Substitutions in a nanobody designed against a bacterial S4 domain protein

The target is a bacterial RNA-binding S4 domain-containing protein.

Target sequence: MPTPGRAITLNSPTISLAQALKKAGIATTGGQGKHMVREGLIEVNGAVVILPGATLSPGDRFGPKGEEPWVVQA

Starting nanobody (VHH), numbered sequentially along the chain: EVQLVESGGGLVQPGGSLRLSCAASGFTISSNVMHWVRQAPGKGLEWIGRISSDGITLYAPSLKSLVTISRDNSKNTLYLQMNSLRAEDTATYYCVRPDMDSDDDNFLHWGQGTTVTVSS

Predicted complex (target, then binder):
Amino acid sequence: MPTPGRAITLNSPTISLAQALKKAGIATTGGQGKHMVREGLIEVNGAVVILPGATLSPGDRFGPKGEEPWVVQA
Amino acid sequence: EVQLVESGGGLVQPGGSLRLSCAASGFTISSNVMHWVRQAPGKGLEWIGRISSDGITLYAPSLKSLVTISRDNSKNTLYLQMNSLRAEDTATYYCVRPDMDSDDDNFLHWGQGTTVTVSS
Repeated sequence: MPTPGRAITLNSPTISLAQALKKAGIATTGGQGKHMVREGLIEVNGAVVILPGATLSPGDRFGPKGEEPWVVQA
Repeated sequence: EVQLVESGGGLVQPGGSLRLSCAASGFTISSNVMHWVRQAPGKGLEWIGRISSDGITLYAPSLKSLVTISRDNSKNTLYLQMNSLRAEDTATYYCVRPDMDSDDDNFLHWGQGTTVTVSS
């Protein structure tokens, strides 16, 4: 069954992980997003990523560790 | 200047145990989140786990039963205890400190690493 709201749509070819967290509403500010990433709380494609500037492309999945991920869409 | 020096690596047999150390200088380990990551030959970086400034640990699910992260604040040193070692644990192991307050994405501090080889 679809899970509405678990996607972000890009206005550009890519987005940084920190920006994606803000765009998804997982973080309320860019600084909070960077903090979450640096703390090891965020996964990308099933693995923890600790670089807030990591680049996401359409098809990538991201989000809090242990939760259903968001999907990046073009 | 921030420095991280990993040590304790070596050759071990499958099923063995090893404790890696990460001596820190230029900052206080207990005031920072600290991570362990590894890189097997020919592979990308794999996150192992972290200990937060207040002492809370998280681990990669596949490694949770095999590793323990701890620290000795009086020695400003981070540890990674590894048990039941397997050939797939052969890698260079790094301790990593992210900068919690910087806007610069290259403020990850890590050392040269220590190599663990698991071979019968």

The structures and binding effects described here, however plausible, are computed predictions and have not been measured.

For tyrosine in place of Met100, in the binder's CDR3, the model expects binding to rise above that of the starting design. Both side chains rest against target Arg38, but binder Asp105 now also forms a salt bridge with that arginine, so the benefit may be partly indirect. This variant becomes the reference, the design on which further substitutions are made and judged.

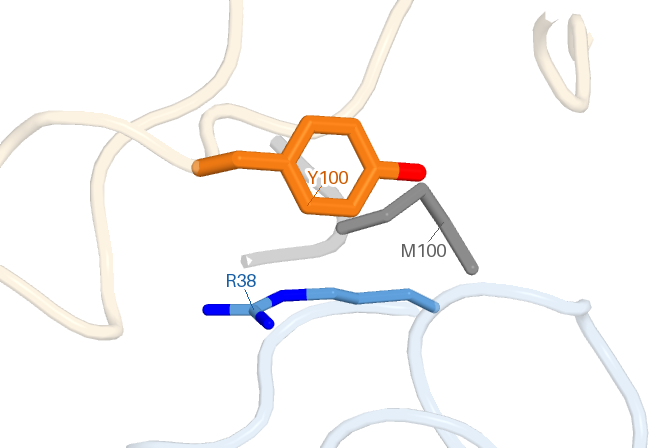
Tyrosine (orange) in place of Met100 (gray) beside target Arg38 (blue), with the old binder laid onto the new pose. These views use one predicted model apiece and draw its polar contacts as dashes; the discussion ignores those that don't recur across predictions.

Histidine in place of Val33, in CDR1, probably brings a large loss in predicted affinity. The valine lies against Glu39 on a target helix, whereas the variant yields no reliable bound structure. The larger, polar ring may fit poorly there, and the reference keeps valine.

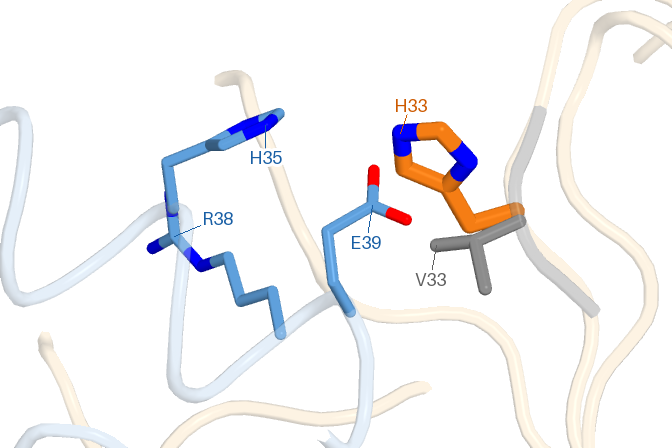
Histidine in place of binder Val33, with the target's His35, Arg38 and Glu39.

What alanine in place of the binder's CDR1 His35 produces is much weaker predicted binding. The histidine hydrogen-bonds to the backbone of target Arg38 and touches target Ile50. A methyl group can neither make that bond nor reach as far, which may be why the variant cannot be placed on the target with confidence. Histidine stays.

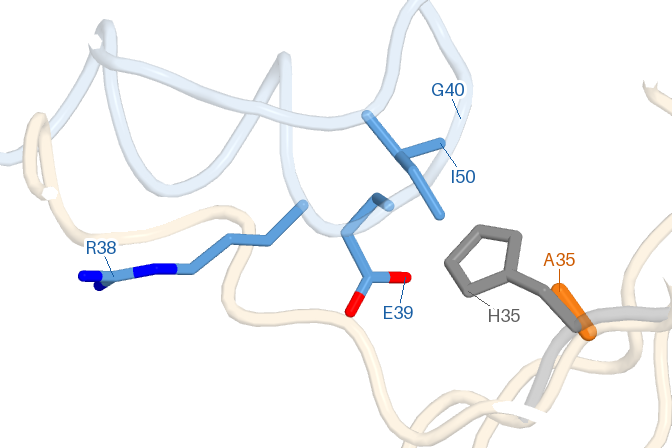
Alanine in place of His35, laid onto the reference pose, with target Arg38, Glu39, Gly40 and Ile50.

Asparagine in place of Val33 is predicted to be strongly unfavorable for binding. No dependable complex emerges, and the substitution is dropped. Since asparagine is close to valine in size, bulk alone seems an insufficient explanation at this position. The contact with target Glu39 may depend on a compact, branched, nonpolar side chain.

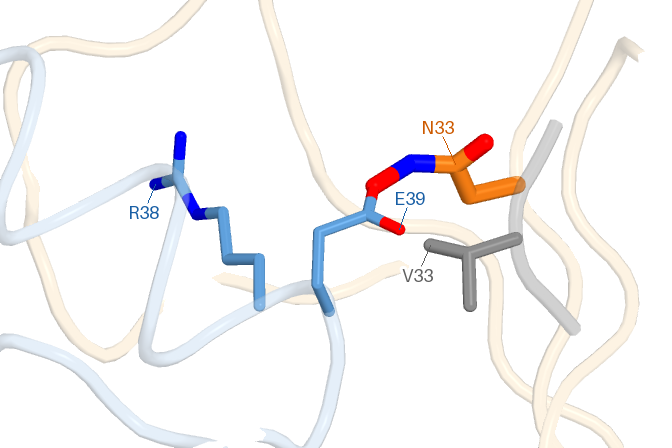
Asparagine in place of Val33, with target Arg38 and Glu39.

For valine in place of Ile56 in CDR2, together with glutamate in place of Asp103, isoleucine in place of Asp105 and tyrosine in place of Leu108 in CDR3, the model expects binding to rise. Positions 56 and 103 make no consistent target contact before or after. Tyr108 keeps the leucine's packing against target Ile50 and Leu51 and adds a hydrogen bond to the Ile50 backbone, which a leucine side chain cannot supply.

Position 105 gives up salt bridges to target Lys34 and Arg38 and a main-chain hydrogen bond with Gly53. The isoleucine lies against target Lys34, Pro52 and Gly53 and bonds to Arg38 through its own backbone. Binder Asn106 also gains contact with target Leu51, while binder Tyr100 loses its packing against Arg38. Better coverage of the target loop may outweigh the lost charge pairs, although no single substitution can be credited. All four enter the reference.

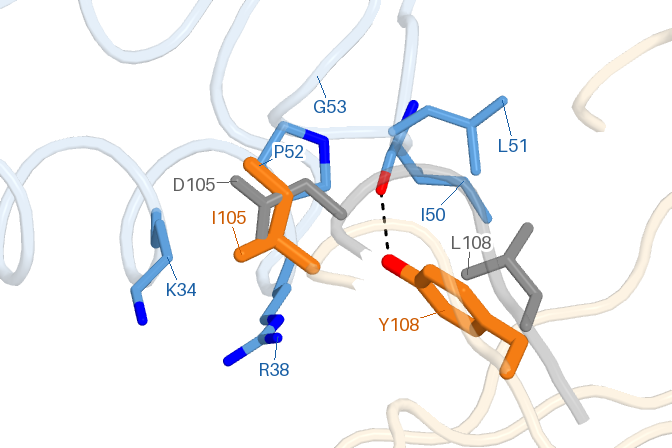
Isoleucine in place of Asp105 and tyrosine in place of Leu108, with target Lys34, Arg38, Ile50, Leu51, Pro52 and Gly53.

Aspartate in place of Ser31, in CDR1, reads as a probable loss in predicted affinity. Neither residue holds a lasting contact with the target, so the contacts do not explain the result. Serine is retained.

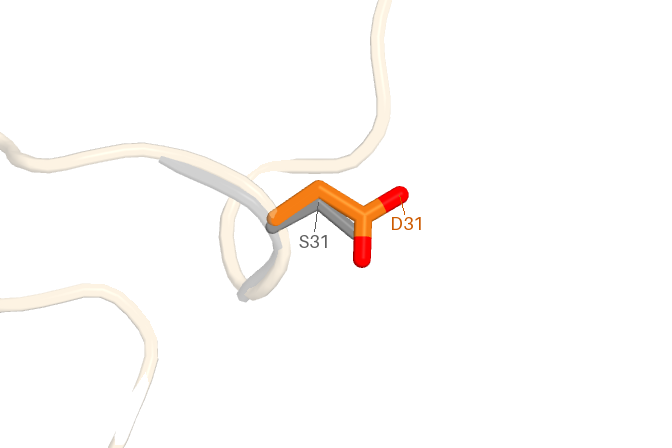
Aspartate in place of Ser31, with no target residue near enough to draw.

Tyrosine in place of Ser52 in CDR2, with glutamine in place of both Val96 and Pro98 and aspartate in place of Ile105 in CDR3, produces much weaker predicted binding. In the reference, Ser52 and Val96 only graze target Glu39 and Ile50, respectively, while Pro98 sits against target Arg38 and Ile105 covers Lys34, Pro52 and Gly53. The variant has no trustworthy binding geometry and is discarded. Lost nonpolar packing or a less rigid CDR3 could contribute, but the effects cannot be separated.

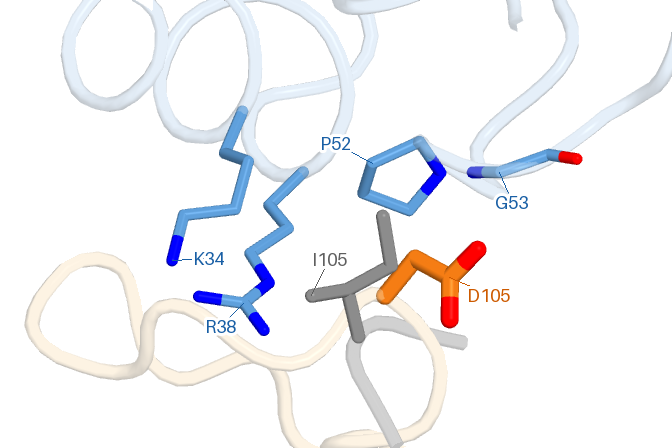
Aspartate in place of Ile105, laid onto the reference pose, with target Lys34, Arg38, Pro52 and Gly53.

The combination of asparagine in place of Val33, aspartate in place of His35, tryptophan in place of Tyr100 and leucine in place of Asn106 is computed to be strongly unfavorable for binding. It alters the CDR1 residues that meet target Arg38, Glu39 and Ile50, and removes the CDR3 amide that bonds to the backbone of target Gly53. Tyr100 has only a marginal contact with Arg38 to lose. No convincing complex results, as with Asn33 alone, so little can be inferred about the other three substitutions. None is kept.

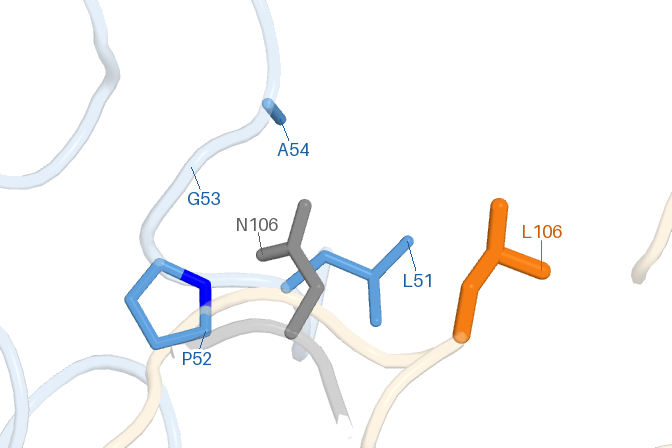
Leucine in place of Asn106, laid onto the reference pose, with target Leu51, Pro52, Gly53 and Ala54.

For methionine in place of binder His35, the model expects binding to fall sharply. Methionine could in principle pack against target Ile50, but it cannot reproduce the hydrogen bond to the Arg38 backbone, and the variant's placement is uncertain. Together with the alanine result, this suggests that the position needs histidine's polar ring as well as its volume. The reference is unchanged.

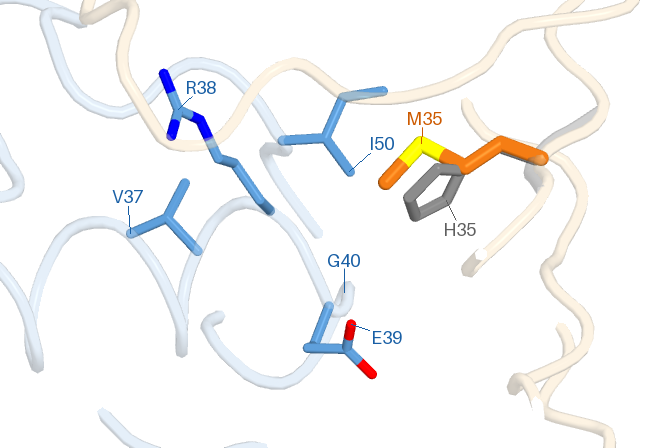
Methionine in place of His35, laid onto the reference pose, with target Val37, Arg38, Glu39, Gly40 and Ile50.

Arginine in place of Tyr108, in CDR3, probably means a large loss in computed affinity. Tyrosine lies against target Ile50 and Leu51 and bonds to the Ile50 backbone, whereas the arginine variant finds no well-defined bound arrangement. A flexible, charged side chain is plausibly a poor partner for this hydrophobic patch. Tyrosine remains.

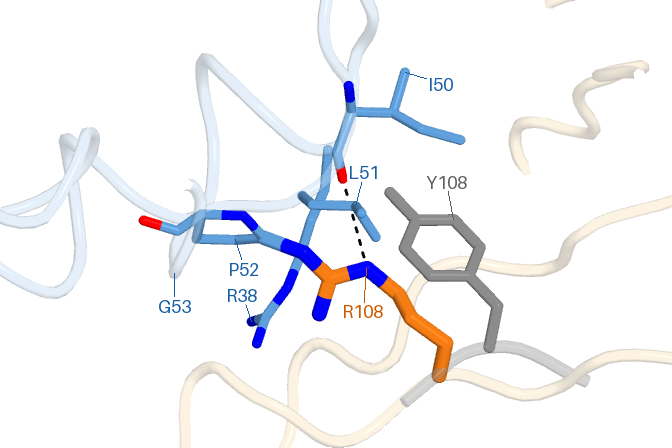
Arginine in place of Tyr108, with target Arg38, Ile50, Leu51, Pro52 and Gly53.

Asparagine in place of Leu58 and proline in place of Tyr59 in CDR2, with alanine in place of Tyr100 and arginine in place of Tyr108 in CDR3, produce much weaker modelled binding. In the reference, the first three positions touch the target only lightly: Leu58 at Gly40 and Leu41, Tyr59 at Lys65, and Tyr100 at Arg38. The variant cannot be positioned reliably and is set aside. Arg108 has that effect by itself and could account for the result.

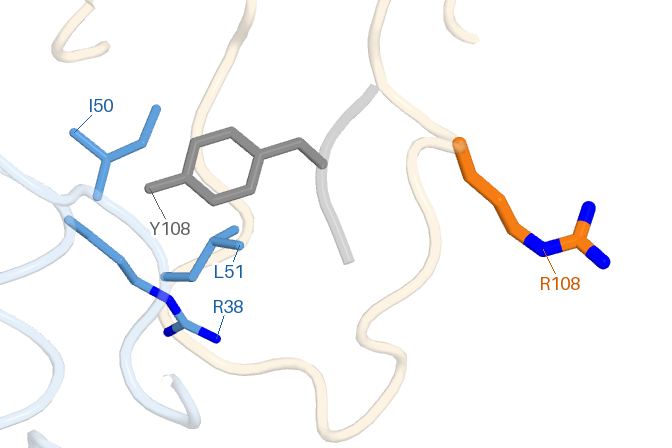
Arginine in place of Tyr108, laid onto the reference pose, with target Arg38, Ile50 and Leu51.

A variant with isoleucine in place of Val33, tryptophan in place of Asp101, aspartate in place of Ile105 and glutamine in place of Tyr108 is predicted to be strongly unfavorable for binding. Ile33 still meets target Glu39, and CDR3 position 101 has no stable contact in either form. Asp105 gains a salt bridge to target Lys34 but loses the Gly53 packing and the bond to Arg38, although binder Tyr100 again rests on that arginine. Gln108 preserves the bond to target Ile50 and the contact with Leu51, yet no longer packs against Ile50. This hints that polar contacts do not make up for lost nonpolar surface. The reference stands.

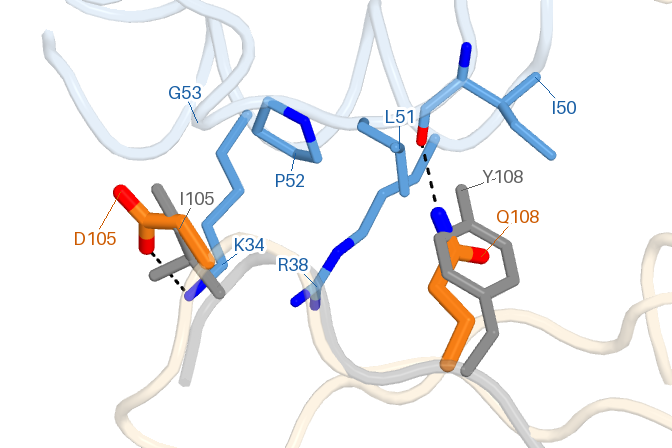
Aspartate in place of Ile105 and glutamine in place of Tyr108, with target Lys34, Arg38, Ile50, Leu51, Pro52 and Gly53.

For tryptophan in place of Asp99, in CDR3, binding is expected to fall steeply. The aspartate's backbone hydrogen-bonds to target Arg38, which the tryptophan merely brushes. That difference need not be the cause, since a bulky aromatic replacing a small acidic residue could also disturb the shape of the loop. Aspartate is kept.

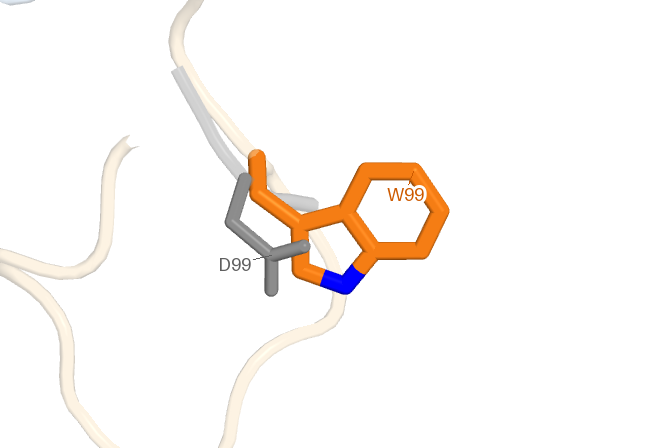
Tryptophan in place of Asp99, with no target residue close enough to show.

Aspartate in place of Val33, leucine in place of Pro98, aspartate in place of Asn106 and leucine in place of Tyr108 probably add up to a large loss in predicted affinity. All four original residues touch the target, between them covering Arg38, Glu39, Ile50, Leu51 and Gly53, and no credible complex is obtained without them. Repulsion between binder Asp33 and target Glu39 is one possible cause among several. The set is not carried forward.

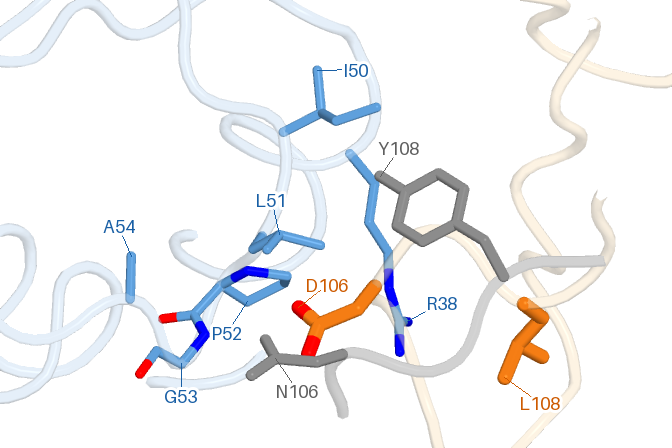
Aspartate in place of Asn106 and leucine in place of Tyr108, laid onto the reference pose, with target Arg38 and Ile50 through Ala54.

What alanine in place of Phe107, in CDR3, produces is tighter predicted binding. Neither side chain engages the target consistently, and the backbone bond from binder Asp99 to target Arg38 disappears, so the contacts do not explain the gain and that bond appears dispensable. A smaller residue between binder Asn106 and Tyr108 may let the loop settle more easily. This variant becomes the reference.

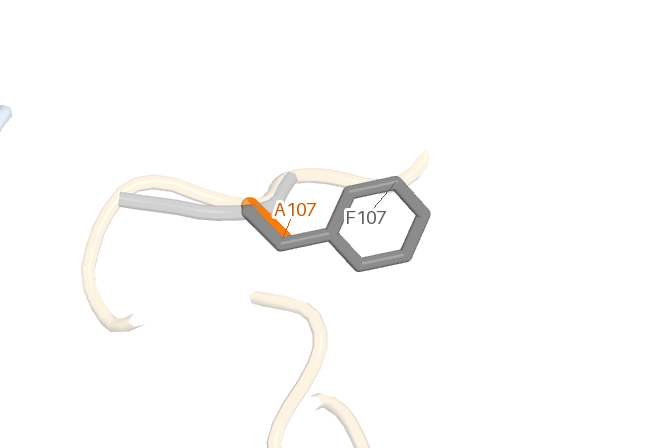
Alanine in place of Phe107, with no target residue near enough to draw.

Serine in place of Ile105 is predicted to be roughly neutral for binding. Serine keeps the contacts with target Lys34 and Pro52 and the main-chain bond to Arg38. Packing against target Gly53 is lost, while the binder's framework Trp47 gains contact with target Ile50. A large hydrophobic side chain therefore seems unnecessary at position 105, although the reference retains isoleucine.

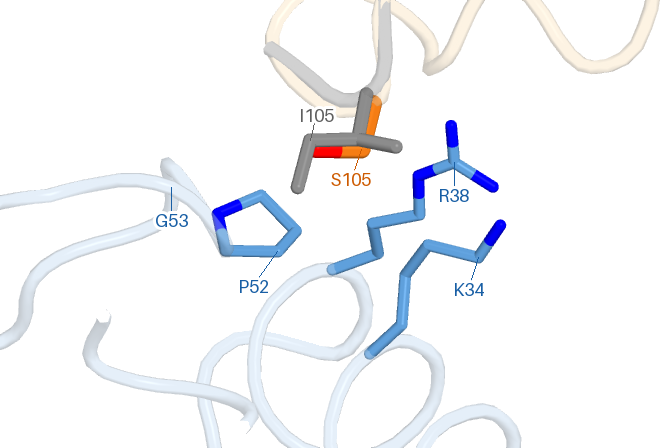
Serine in place of Ile105, with target Lys34, Arg38, Pro52 and Gly53.

For glutamate in place of Asp54 and proline in place of Thr57 in CDR2, with aspartate in place of Ile105 and isoleucine in place of Tyr108, the model expects binding to fall sharply. The CDR2 positions have no persistent target contact before or after. Asp105 pairs with target Lys34 and keeps the bond to Arg38 but leaves Pro52 and Gly53, while Ile108 loses target Ile50 and scarcely reaches Leu51. Withdrawal from this target loop plausibly outweighs a new contact between binder Trp47 and target Lys65, though the proline might also strain CDR2. None of the four is adopted.

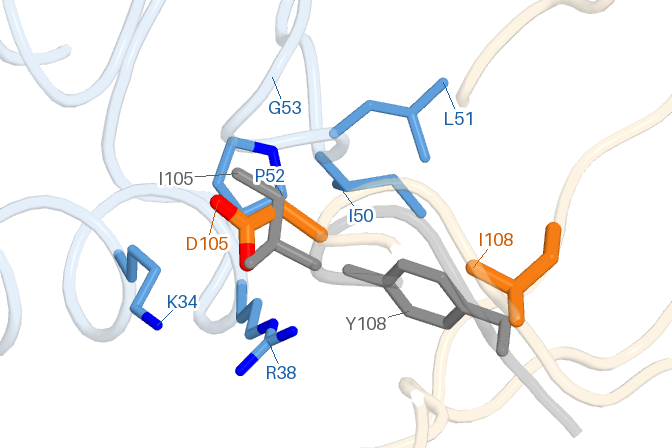
Aspartate in place of Ile105 and isoleucine in place of Tyr108, with target Lys34, Arg38, Ile50, Leu51, Pro52 and Gly53.

Glutamate in place of Asp54, methionine in place of Tyr100, aspartate in place of Ile105 and leucine in place of Tyr108 together read as a probable loss in predicted affinity. The three CDR3 substitutions restore starting residues. Met100 rests against target Arg38, and Asp105 forms salt bridges with target Lys34 and Arg38 but lets go of Pro52 and Gly53. Leu108 retains target Leu51 while losing both the packing and the hydrogen bond at Ile50. The added charge pairs again seem not to compensate for reduced contact with the loop, and the reference is unchanged.

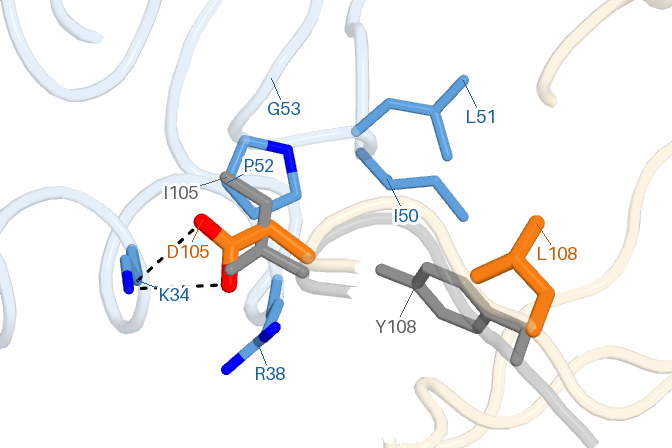
Aspartate in place of Ile105 and leucine in place of Tyr108, with target Lys34, Arg38, Ile50, Leu51, Pro52 and Gly53.

What leucine in place of Asn106 produces on its own is much weaker predicted binding. The asparagine lies against target Leu51 and Gly53 and hydrogen-bonds to the Gly53 backbone. Leucine, similar in size but nonpolar, holds no regular contact, and neighboring Ile105 also loses its packing against target Lys34 and its bond to Arg38. The amide thus appears to anchor this stretch of CDR3, and it is retained.

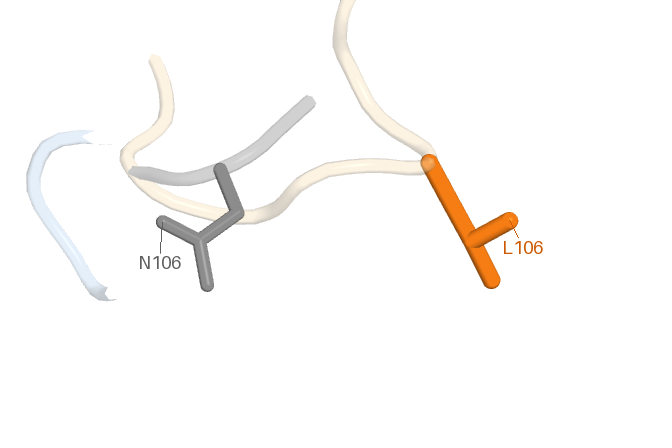
Leucine in place of Asn106, with the old binder laid onto the new pose and no target residue near enough to draw.

The best design overall carries Val56, Tyr100, Glu103, Ile105, Ala107 and Tyr108 as its differences from the start. It is predicted to bind far better than the starting nanobody, and its interface is modelled with confidence.

Final sequence: EVQLVESGGGLVQPGGSLRLSCAASGFTISSNVMHWVRQAPGKGLEWIGRISSDGVTLYAPSLKSLVTISRDNSKNTLYLQMNSLRAEDTATYYCVRPDYDSEDINAYHWGQGTTVTVSS

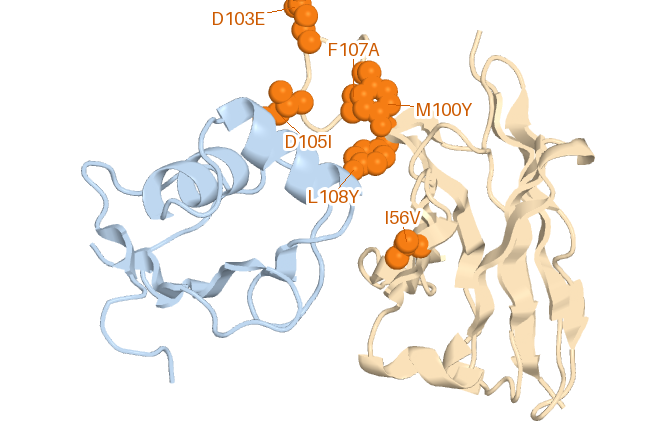
The whole final complex, with the target pale blue, the binder pale orange and the side chains that differ from the start as orange spheres.

The predictions favor a binder that engages both the target's helical residues Lys34, Arg38 and Glu39 and its loop from Ile50 to Gly53, combining close packing with hydrogen bonds to the target backbone. On the helical side, they favor a compact, nonpolar valine at binder position 33 against Glu39, and histidine at 35 to bond to the Arg38 backbone while touching Ile50. Binder Arg50 makes a salt bridge and a hydrogen bond with target Glu39, Pro98 rests on Arg38, Trp47 meets Val48, and the Tyr59 backbone bonds to Lys65, although no variant tests these four binder positions individually.

Against the target loop, the predictions favor asparagine at binder position 106, whose amide bonds to the Gly53 backbone, and tyrosine at 108, which offers both a ring for Ile50 and Leu51 and a hydroxyl for hydrogen bonding. Alanine is preferred to phenylalanine between them, and position 105 accepts either isoleucine or serine while its backbone bonds to target Arg38. They disfavor histidine or asparagine at binder position 33, alanine or methionine at 35, aspartate at 31, tryptophan at 99, leucine at 106 and arginine at 108. On evidence from combined substitutions only, they also disfavor giving up contact with the target loop in exchange for salt bridges from an aspartate at 105.